Designing a nanobody against a plasmid stabilization system protein from Flavobacteriaceae

Target sequence: MNVIWTPTAELSFVKELDKISKKWSINEIIDFINLVDDFVKKLELGLIEGKGSPKTNLRSFVISKQTTLYFDVFEDTQTIELLLFWNNKDNPKELKEFLNI

Starting nanobody: QVQLVETGGGLVQAGGSLRLSCATSGFTSGLVFMGWYRQAPGKERELVASIVVDDYINYADSVKGRFTISRDNAKNTISLEMNSLKPDDTAVYYCNIRGIGYGSGNNWGQGTQVTVSS

This is the structural model for those sequences.
Amino acid sequence: MNVIWTPTAELSFVKELDKISKKWSINEIIDFINLVDDFVKKLELGLIEGKGSPKTNLRSFVISKQTTLYFDVFEDTQTIELLLFWNNKDNPKELKEFLNI
Amino acid sequence: QVQLVETGGGLVQAGGSLRLSCATSGFTSGLVFMGWYRQAPGKERELVASIVVDDYINYADSVKGRFTISRDNAKNTISLEMNSLKPDDTAVYYCNIRGIGYGSGNNWGQGTQVTVSS
């Protein structure tokens, strides 16, 4: 599978790192980066699929207890688009806005 | 592909200074972690200094006040200025860089030897 990072996914990943840096240490930052790297690698290899949605190609995966990743799967092109690293403590009204749903 | 090249290692007397540089190329997206690790004989590799994104800088307690990490985006280099060097700083120093986006990931240089004589 080919994994593509959308601009929103890149910005939200950086925002999650910034939030971790304000509350935790370098160890927690490195742990989070490693969790994301491991998840992306598993997506590339087809080892995980995430939780599906009845409407679309949209899927989700809980990266940590603080962060959920939303992504699209396009089976016809063997492509995964990372959409948003969502902080689970953020306002759920904003989630719909980021995902255009 | 991604390439990292460390330079600036060598032999120096205790109290001396060295500047390590990590030249980076081949990254297709932004960098989120830029770190210097070191490994002494018989010890595990340890994080010495790091920059997360643009502005979160961390140092190991053993080097605080003596080492300074910096980034030059125009030259695509990450540097470690090492002052007041001690024999305990003797190690192979490795650059570690992590990017985001397509093809990016966890990247290591070949290492550069730093030897501090008493």

The site is a mostly helical face of the target, with hydrophobic F13, V14, L17, I26, I29, I30 and I33, polar or charged E10, D18, S21, K22, N34 and D37, and W5 on a strand. Residues are numbered sequentially along each chain, without an antibody numbering scheme. Every structure and outcome here is a computational prediction, and none has been measured. Each step makes replacements in the nanobody and is compared with the parent sequence, the best design up to that point.

1. What does S29D/F33Y do, when in CDR1 S29 grazes target E10 and F33 rests against target I30 and I33? The variant ranks far worse and cannot be placed reliably on the target. A hydroxyl among isoleucines or a carboxylate beside a glutamate could each be responsible.

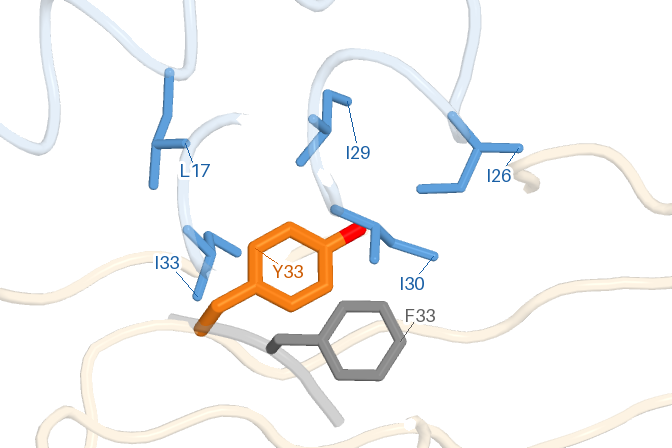
F33Y is shown near target I30 and I33, with the old side chain gray, the new one orange and target residues blue. Each close-up shows one of several predicted models, with close polar atoms joined by dashes; only those that persist from model to model count as bonds in the text.

2. M34 makes no lasting contact with the target, while V53 in CDR2 lies against target V14 and L17. How does M34T/V53N fare? It ranks better and becomes the parent sequence. N53 keeps the L17 contact and hydrogen-bonds to the backbone of V14, while T34 stays off the target. The new bond may help, but so may an indirect effect of T34.

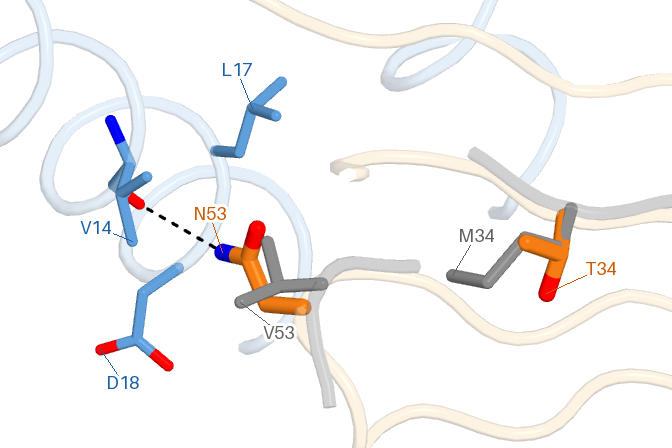
V53N and M34T are shown with target V14, L17 and D18.

3. F33 meets target I30 and I33. In CDR3, R98 touches target I33, hydrogen-bonds to N34 and forms a salt bridge with D37, while G101 skims target W5 and E10. What follows from F33I/R98T/G101I? The design ranks far worse, with no dependable binding mode. Losing both the ring and arginine's long polar reach plausibly hurts, as might bulk in place of glycine.

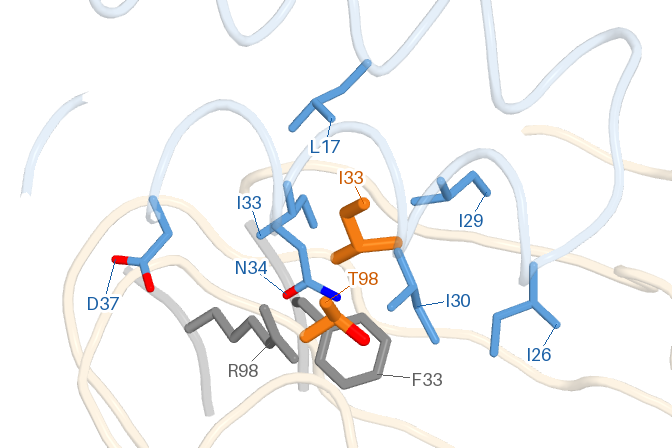
F33I and R98T are shown with target residues including I30, I33, N34 and D37.

4. In CDR2, V52 contacts target I29, N53 contacts target V14 and L17, and Y56 contacts target S21, I26 and I29. How does V52I/N53D/Y56W compare? It ranks far worse, and its position on the target is uncertain. Two larger side chains may crowd the loop, or D53 may repel target D18.

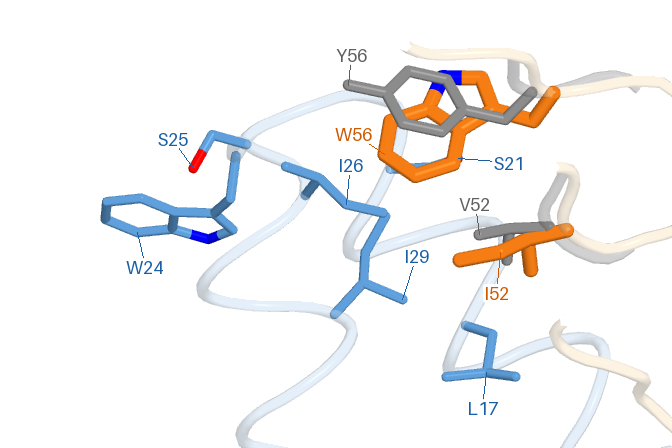
Y56W and V52I are laid onto the earlier design's pose, near target L17, S21, I26 and I29.

5. Does G99S matter, given that this CDR3 glycine has no regular contact with the target? The variant ranks better, and S99 is carried forward. The serine stays off the target too, but V52 gains target L17, while R98 loses target I33 and its salt bridge with D37. These contacts do not clearly explain the gain; serine may restrict the loop to a useful shape.

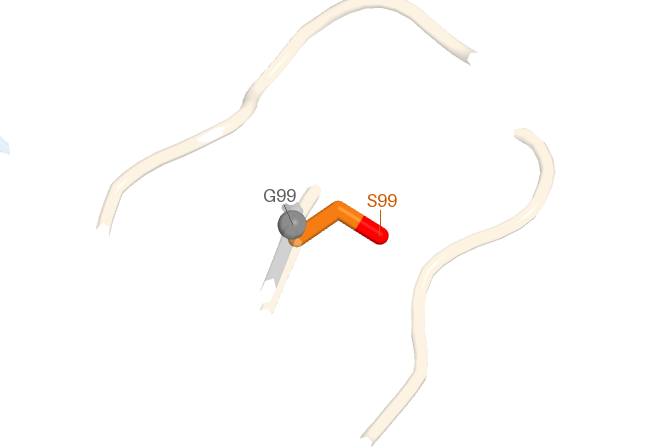
G99S is shown, with no target residue close enough to be drawn.

6. V52 now sits against target L17 and I29, and Y56 against target S21 and I29. What comes of V52S/Y56F? It ranks far worse, and the nanobody shifts. S52 hydrogen-bonds to target D18, as does the backbone of N53, and F56 meets target S21 and K22. F33 trades target I30 for L17 and I29, and V32 loses target F13 and L17. The new polar bonds apparently cannot make up for the disturbed hydrophobic fit.

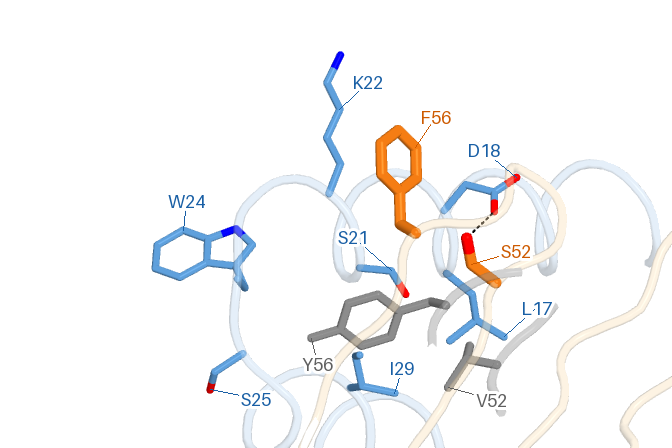
Y56F and V52S are shown with target residues including L17, D18, S21, K22 and I29.

7. What is the effect of N58H, where the CDR2 asparagine leans on target I26? The ranking is about the same, so the parent sequence stays. H58 also leans on I26, and R98 regains target I33. Either side chain seems able to supply this contact.

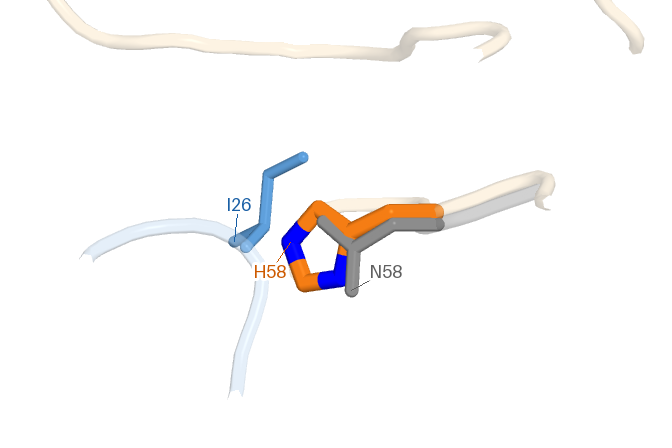
N58H is shown beside target I26.

8. Y56 lies across target S21 and I29. How does Y56T do? This variant ranks worse. T56 only brushes S21, and V52 loses target L17, although R98 regains target I33. Threonine is probably too short to cover the surface that the ring covers.

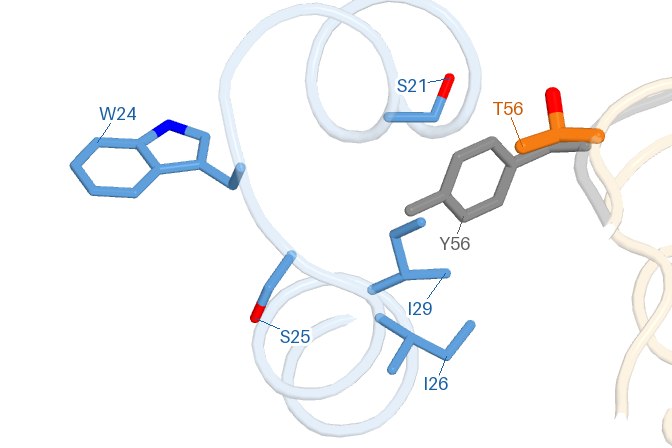
Y56T is shown with target S21, W24, S25, I26 and I29.

9. G101 lightly touches target W5 and E10, and Y102 just reaches the same glutamate. Where does G101L/Y102F land? It ranks far worse. L101 presses against E10, F102 has no persistent contact, and F33 loses target I33 as R98 picks it up. Bulk at 101 may displace the nanobody, though the two replacements are not separated here.

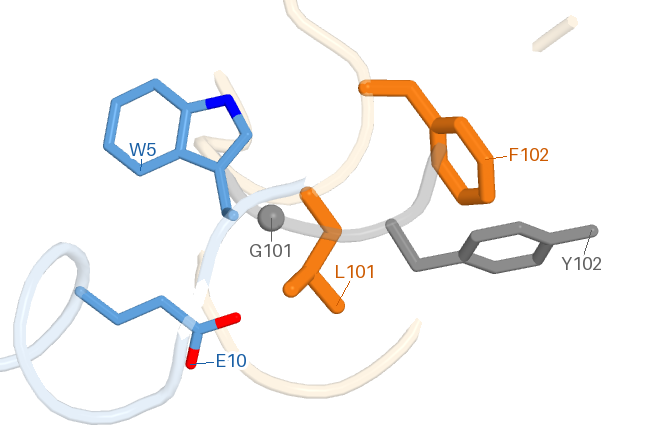
G101L and Y102F are shown with target W5 and E10.

10. S50 grazes target I26, V52 contacts target L17 and I29, and S104 grazes target W5. What happens with S50G/V52L/S104I? The design ranks worse. G50 is out of contact, L52 keeps valine's partners, and I104 reaches target W5, I33, V36 and D37. However, F33 loses target I33 and Y56 loses target I29, so the added bulk may come at the expense of the existing fit.

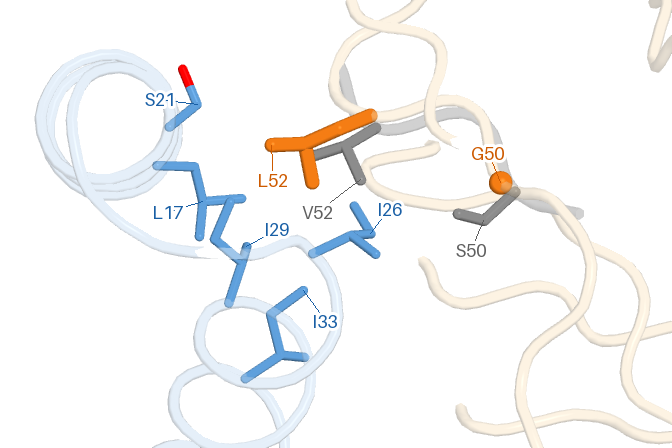
V52L and S50G are shown with target L17, S21, I26, I29 and I33.

11. N53 touches target L17 and hydrogen-bonds to the backbone of target V14. What does N53L change? The two designs rank about level, and N53 stays. L53 lies against target V14, L17 and D18, while Y56 leaves target I29 for K22 and D18, hydrogen-bonding to the aspartate. The backbone bond thus seems dispensable when other contacts replace it.

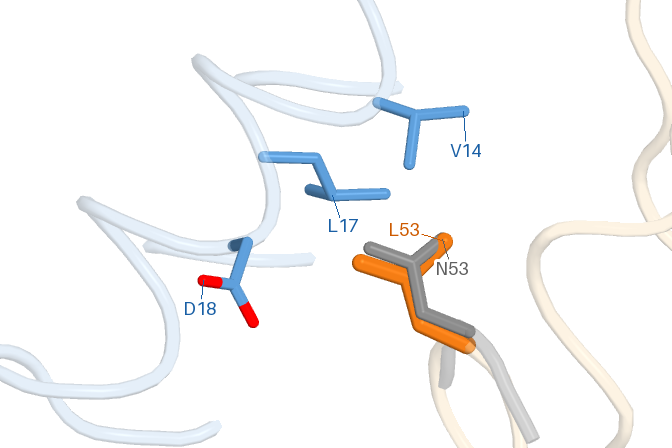
N53L is shown with target V14, L17 and D18.

12. L31 in CDR1 is off the target, D55 in CDR2 sits close to the like charge of target D18, and N58 touches target I26. How does L31I/D55S/N58H compare? It ranks better, and all three replacements enter the parent sequence. Neither I31 nor S55 holds a contact, and H58 keeps I26. Y56 moves from target I29 to K22 and D18, again with a hydrogen bond to D18. Since N58H alone makes little difference, relief of charge repulsion is a plausible cause, though D55S is not tested alone.

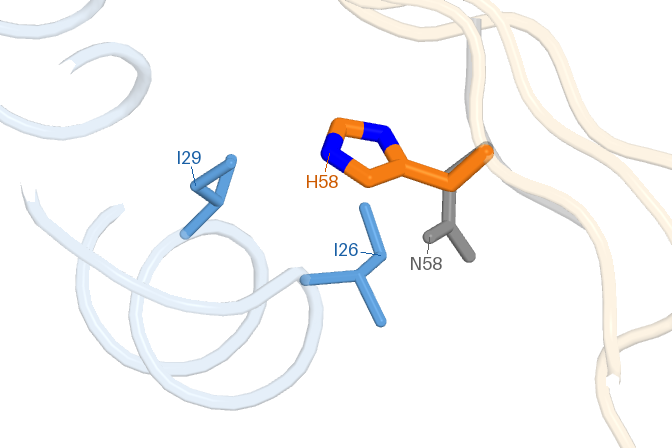
N58H is shown with target I26 and I29.

13. Y56 now hydrogen-bonds to target D18 and also covers S21 and K22, while I100 in CDR3 nestles against target W5, E10 and F13. What does Y56L/I100L bring? The result ranks far worse. L100 keeps the same partners, but L56 only skims D18 and S21. The missing ring and hydroxyl are the likelier cause, although leucine's different branching at 100 could contribute.

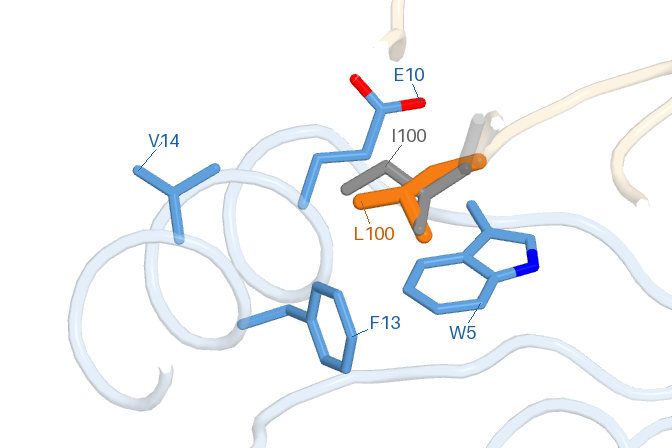
I100L is shown with target W5, E10, F13 and V14.

14. Y102 has only a glancing contact with target E10. What about Y102R? The ranking hardly moves, and tyrosine stays. R102 is just as marginal and forms no salt bridge, which suggests that an opposite charge does little without close approach.

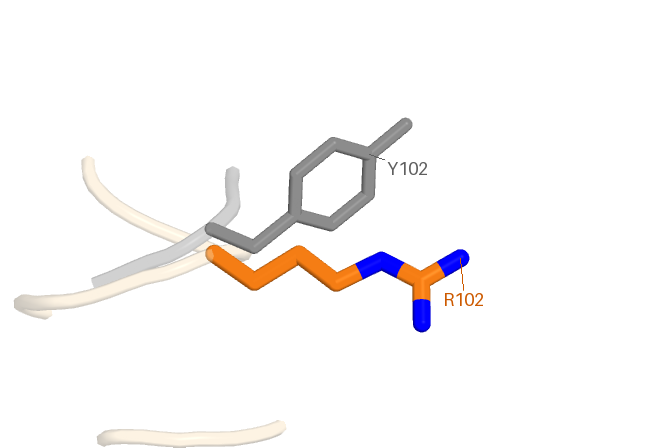
Y102R is shown, with no target residue close enough to be drawn.

15. V32 in CDR1 contacts target F13 and L17, Y56 holds target D18, S21 and K22, and G101 skims target W5 and E10. How does V32T/Y56P/G101A fare? It ranks far worse and yields no trustworthy complex. Threonine brings a hydroxyl to a hydrophobic patch, proline removes the aromatic ring, and alanine restricts the backbone, so any of them may contribute.

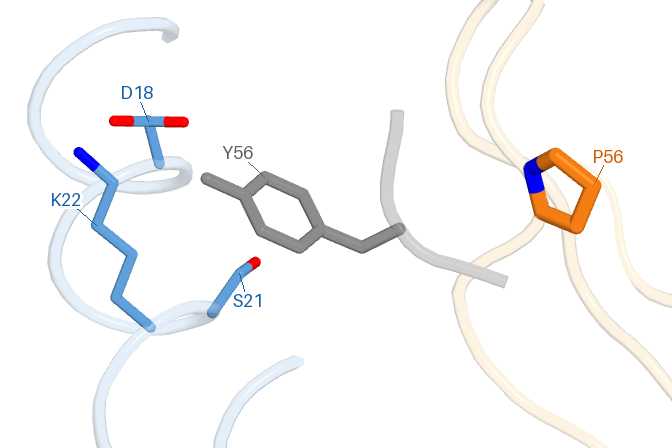
Y56P is laid onto the earlier design's pose, near target D18, S21 and K22.

16. N53 engages target V14 and L17, while G101 and Y102 sit at the fringe of target E10, with G101 also near W5. What results from N53G/G101D/Y102S? This design ranks far worse. None of the new residues keeps a contact, and Y56 loses target K22. Stripping the side chain from 53 and putting an acid near E10 are both plausible costs.

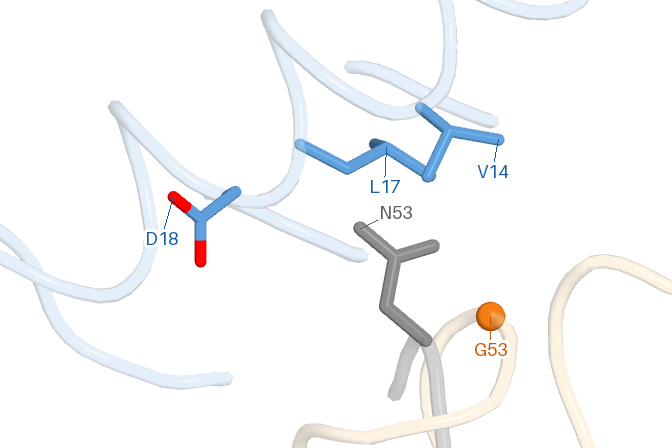
N53G is shown with target V14, L17 and D18.

17. What does G101L do alone, where glycine scarcely meets target W5 and E10? It ranks worse. L101 contacts both, but F33 loses target I33 and V52 loses target L17. The F33 loss echoes step 9, suggesting that a large side chain here loosens the central fit.

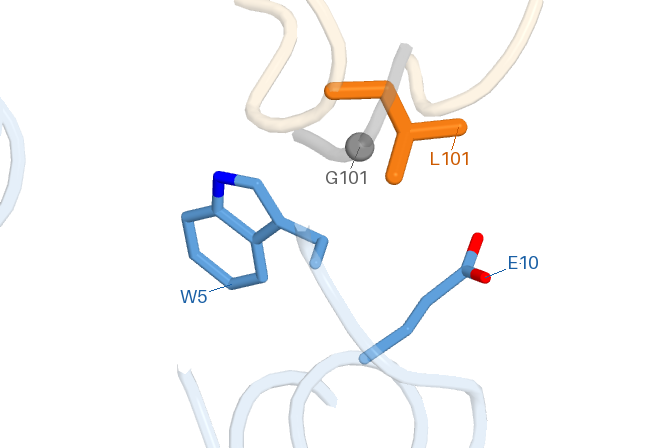
G101L is shown with target W5 and E10.

18. With Y56 on target D18, S21 and K22, and I100 on target W5, E10 and F13, how does Y56N/I100V compare? The variant ranks worse. V100 retains isoleucine's partners, while N56 keeps only S21, and N53 gains a hydrogen bond to target D18. Reduced coverage at 56 would fit step 8, though the smaller valine may also matter.

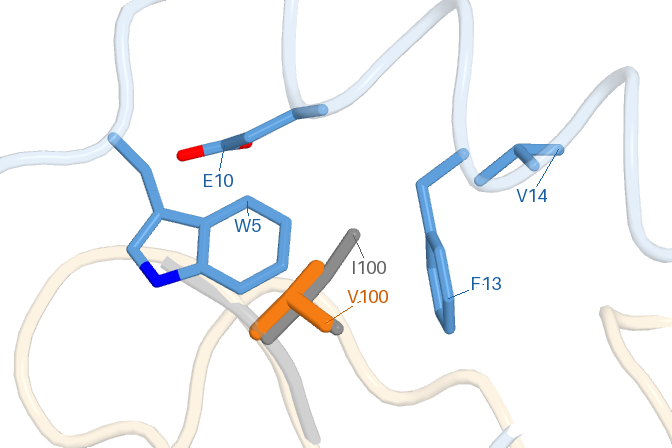
I100V is shown with target W5, E10, F13 and V14.

The best design overall comes from step 12 and carries L31I/M34T/V53N/D55S/N58H/G99S. It ranks far better than the starting nanobody, and its interface is predicted with confidence.

Final nanobody: QVQLVETGGGLVQAGGSLRLSCATSGFTSGIVFTGWYRQAPGKERELVASIVNDSYIHYADSVKGRFTISRDNAKNTISLEMNSLKPDDTAVYYCNIRSIGYGSGNNWGQGTQVTVSS

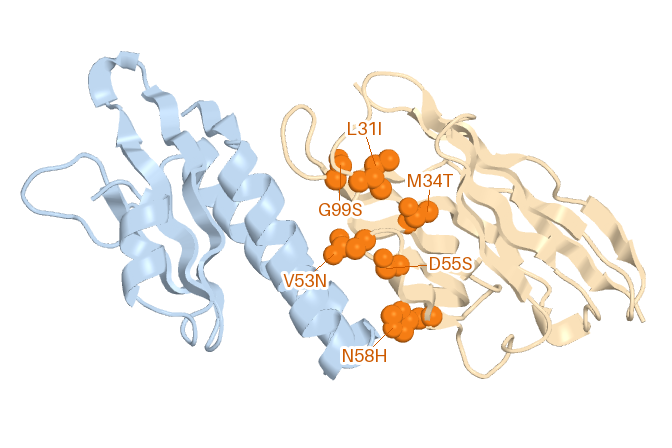
The final complex is shown with the target pale blue, the nanobody pale orange and the side chains that differ from the start as orange spheres.

The predictions favor a binder that covers the target's hydrophobic face with closely fitted side chains: V32 on target F13 and L17, F33 on target I30 and I33, V52 on target L17 and I29, and I100 on target W5, E10 and F13. Replacements at these positions appear only in combinations, all ranking lower, so their individual requirements remain inferred. Framework L47 and either histidine or asparagine at 58 cover target I26.

At the polar edges, the predictions favor tyrosine at 56, whose ring and hydroxyl suit target D18, S21 and K22, and the best design keeps R98 reaching target I33 and N34. Position 53 accepts asparagine or leucine, and 102 accepts tyrosine or arginine. Serine is preferred to glycine at 99, despite making no lasting contact. The predictions argue against a small side chain at 56, bulk in place of G101 and, less firmly, acidic residues near target D18 or E10. Extra contacts tend to rank worse when they cost the binder its hold on target L17 or I33.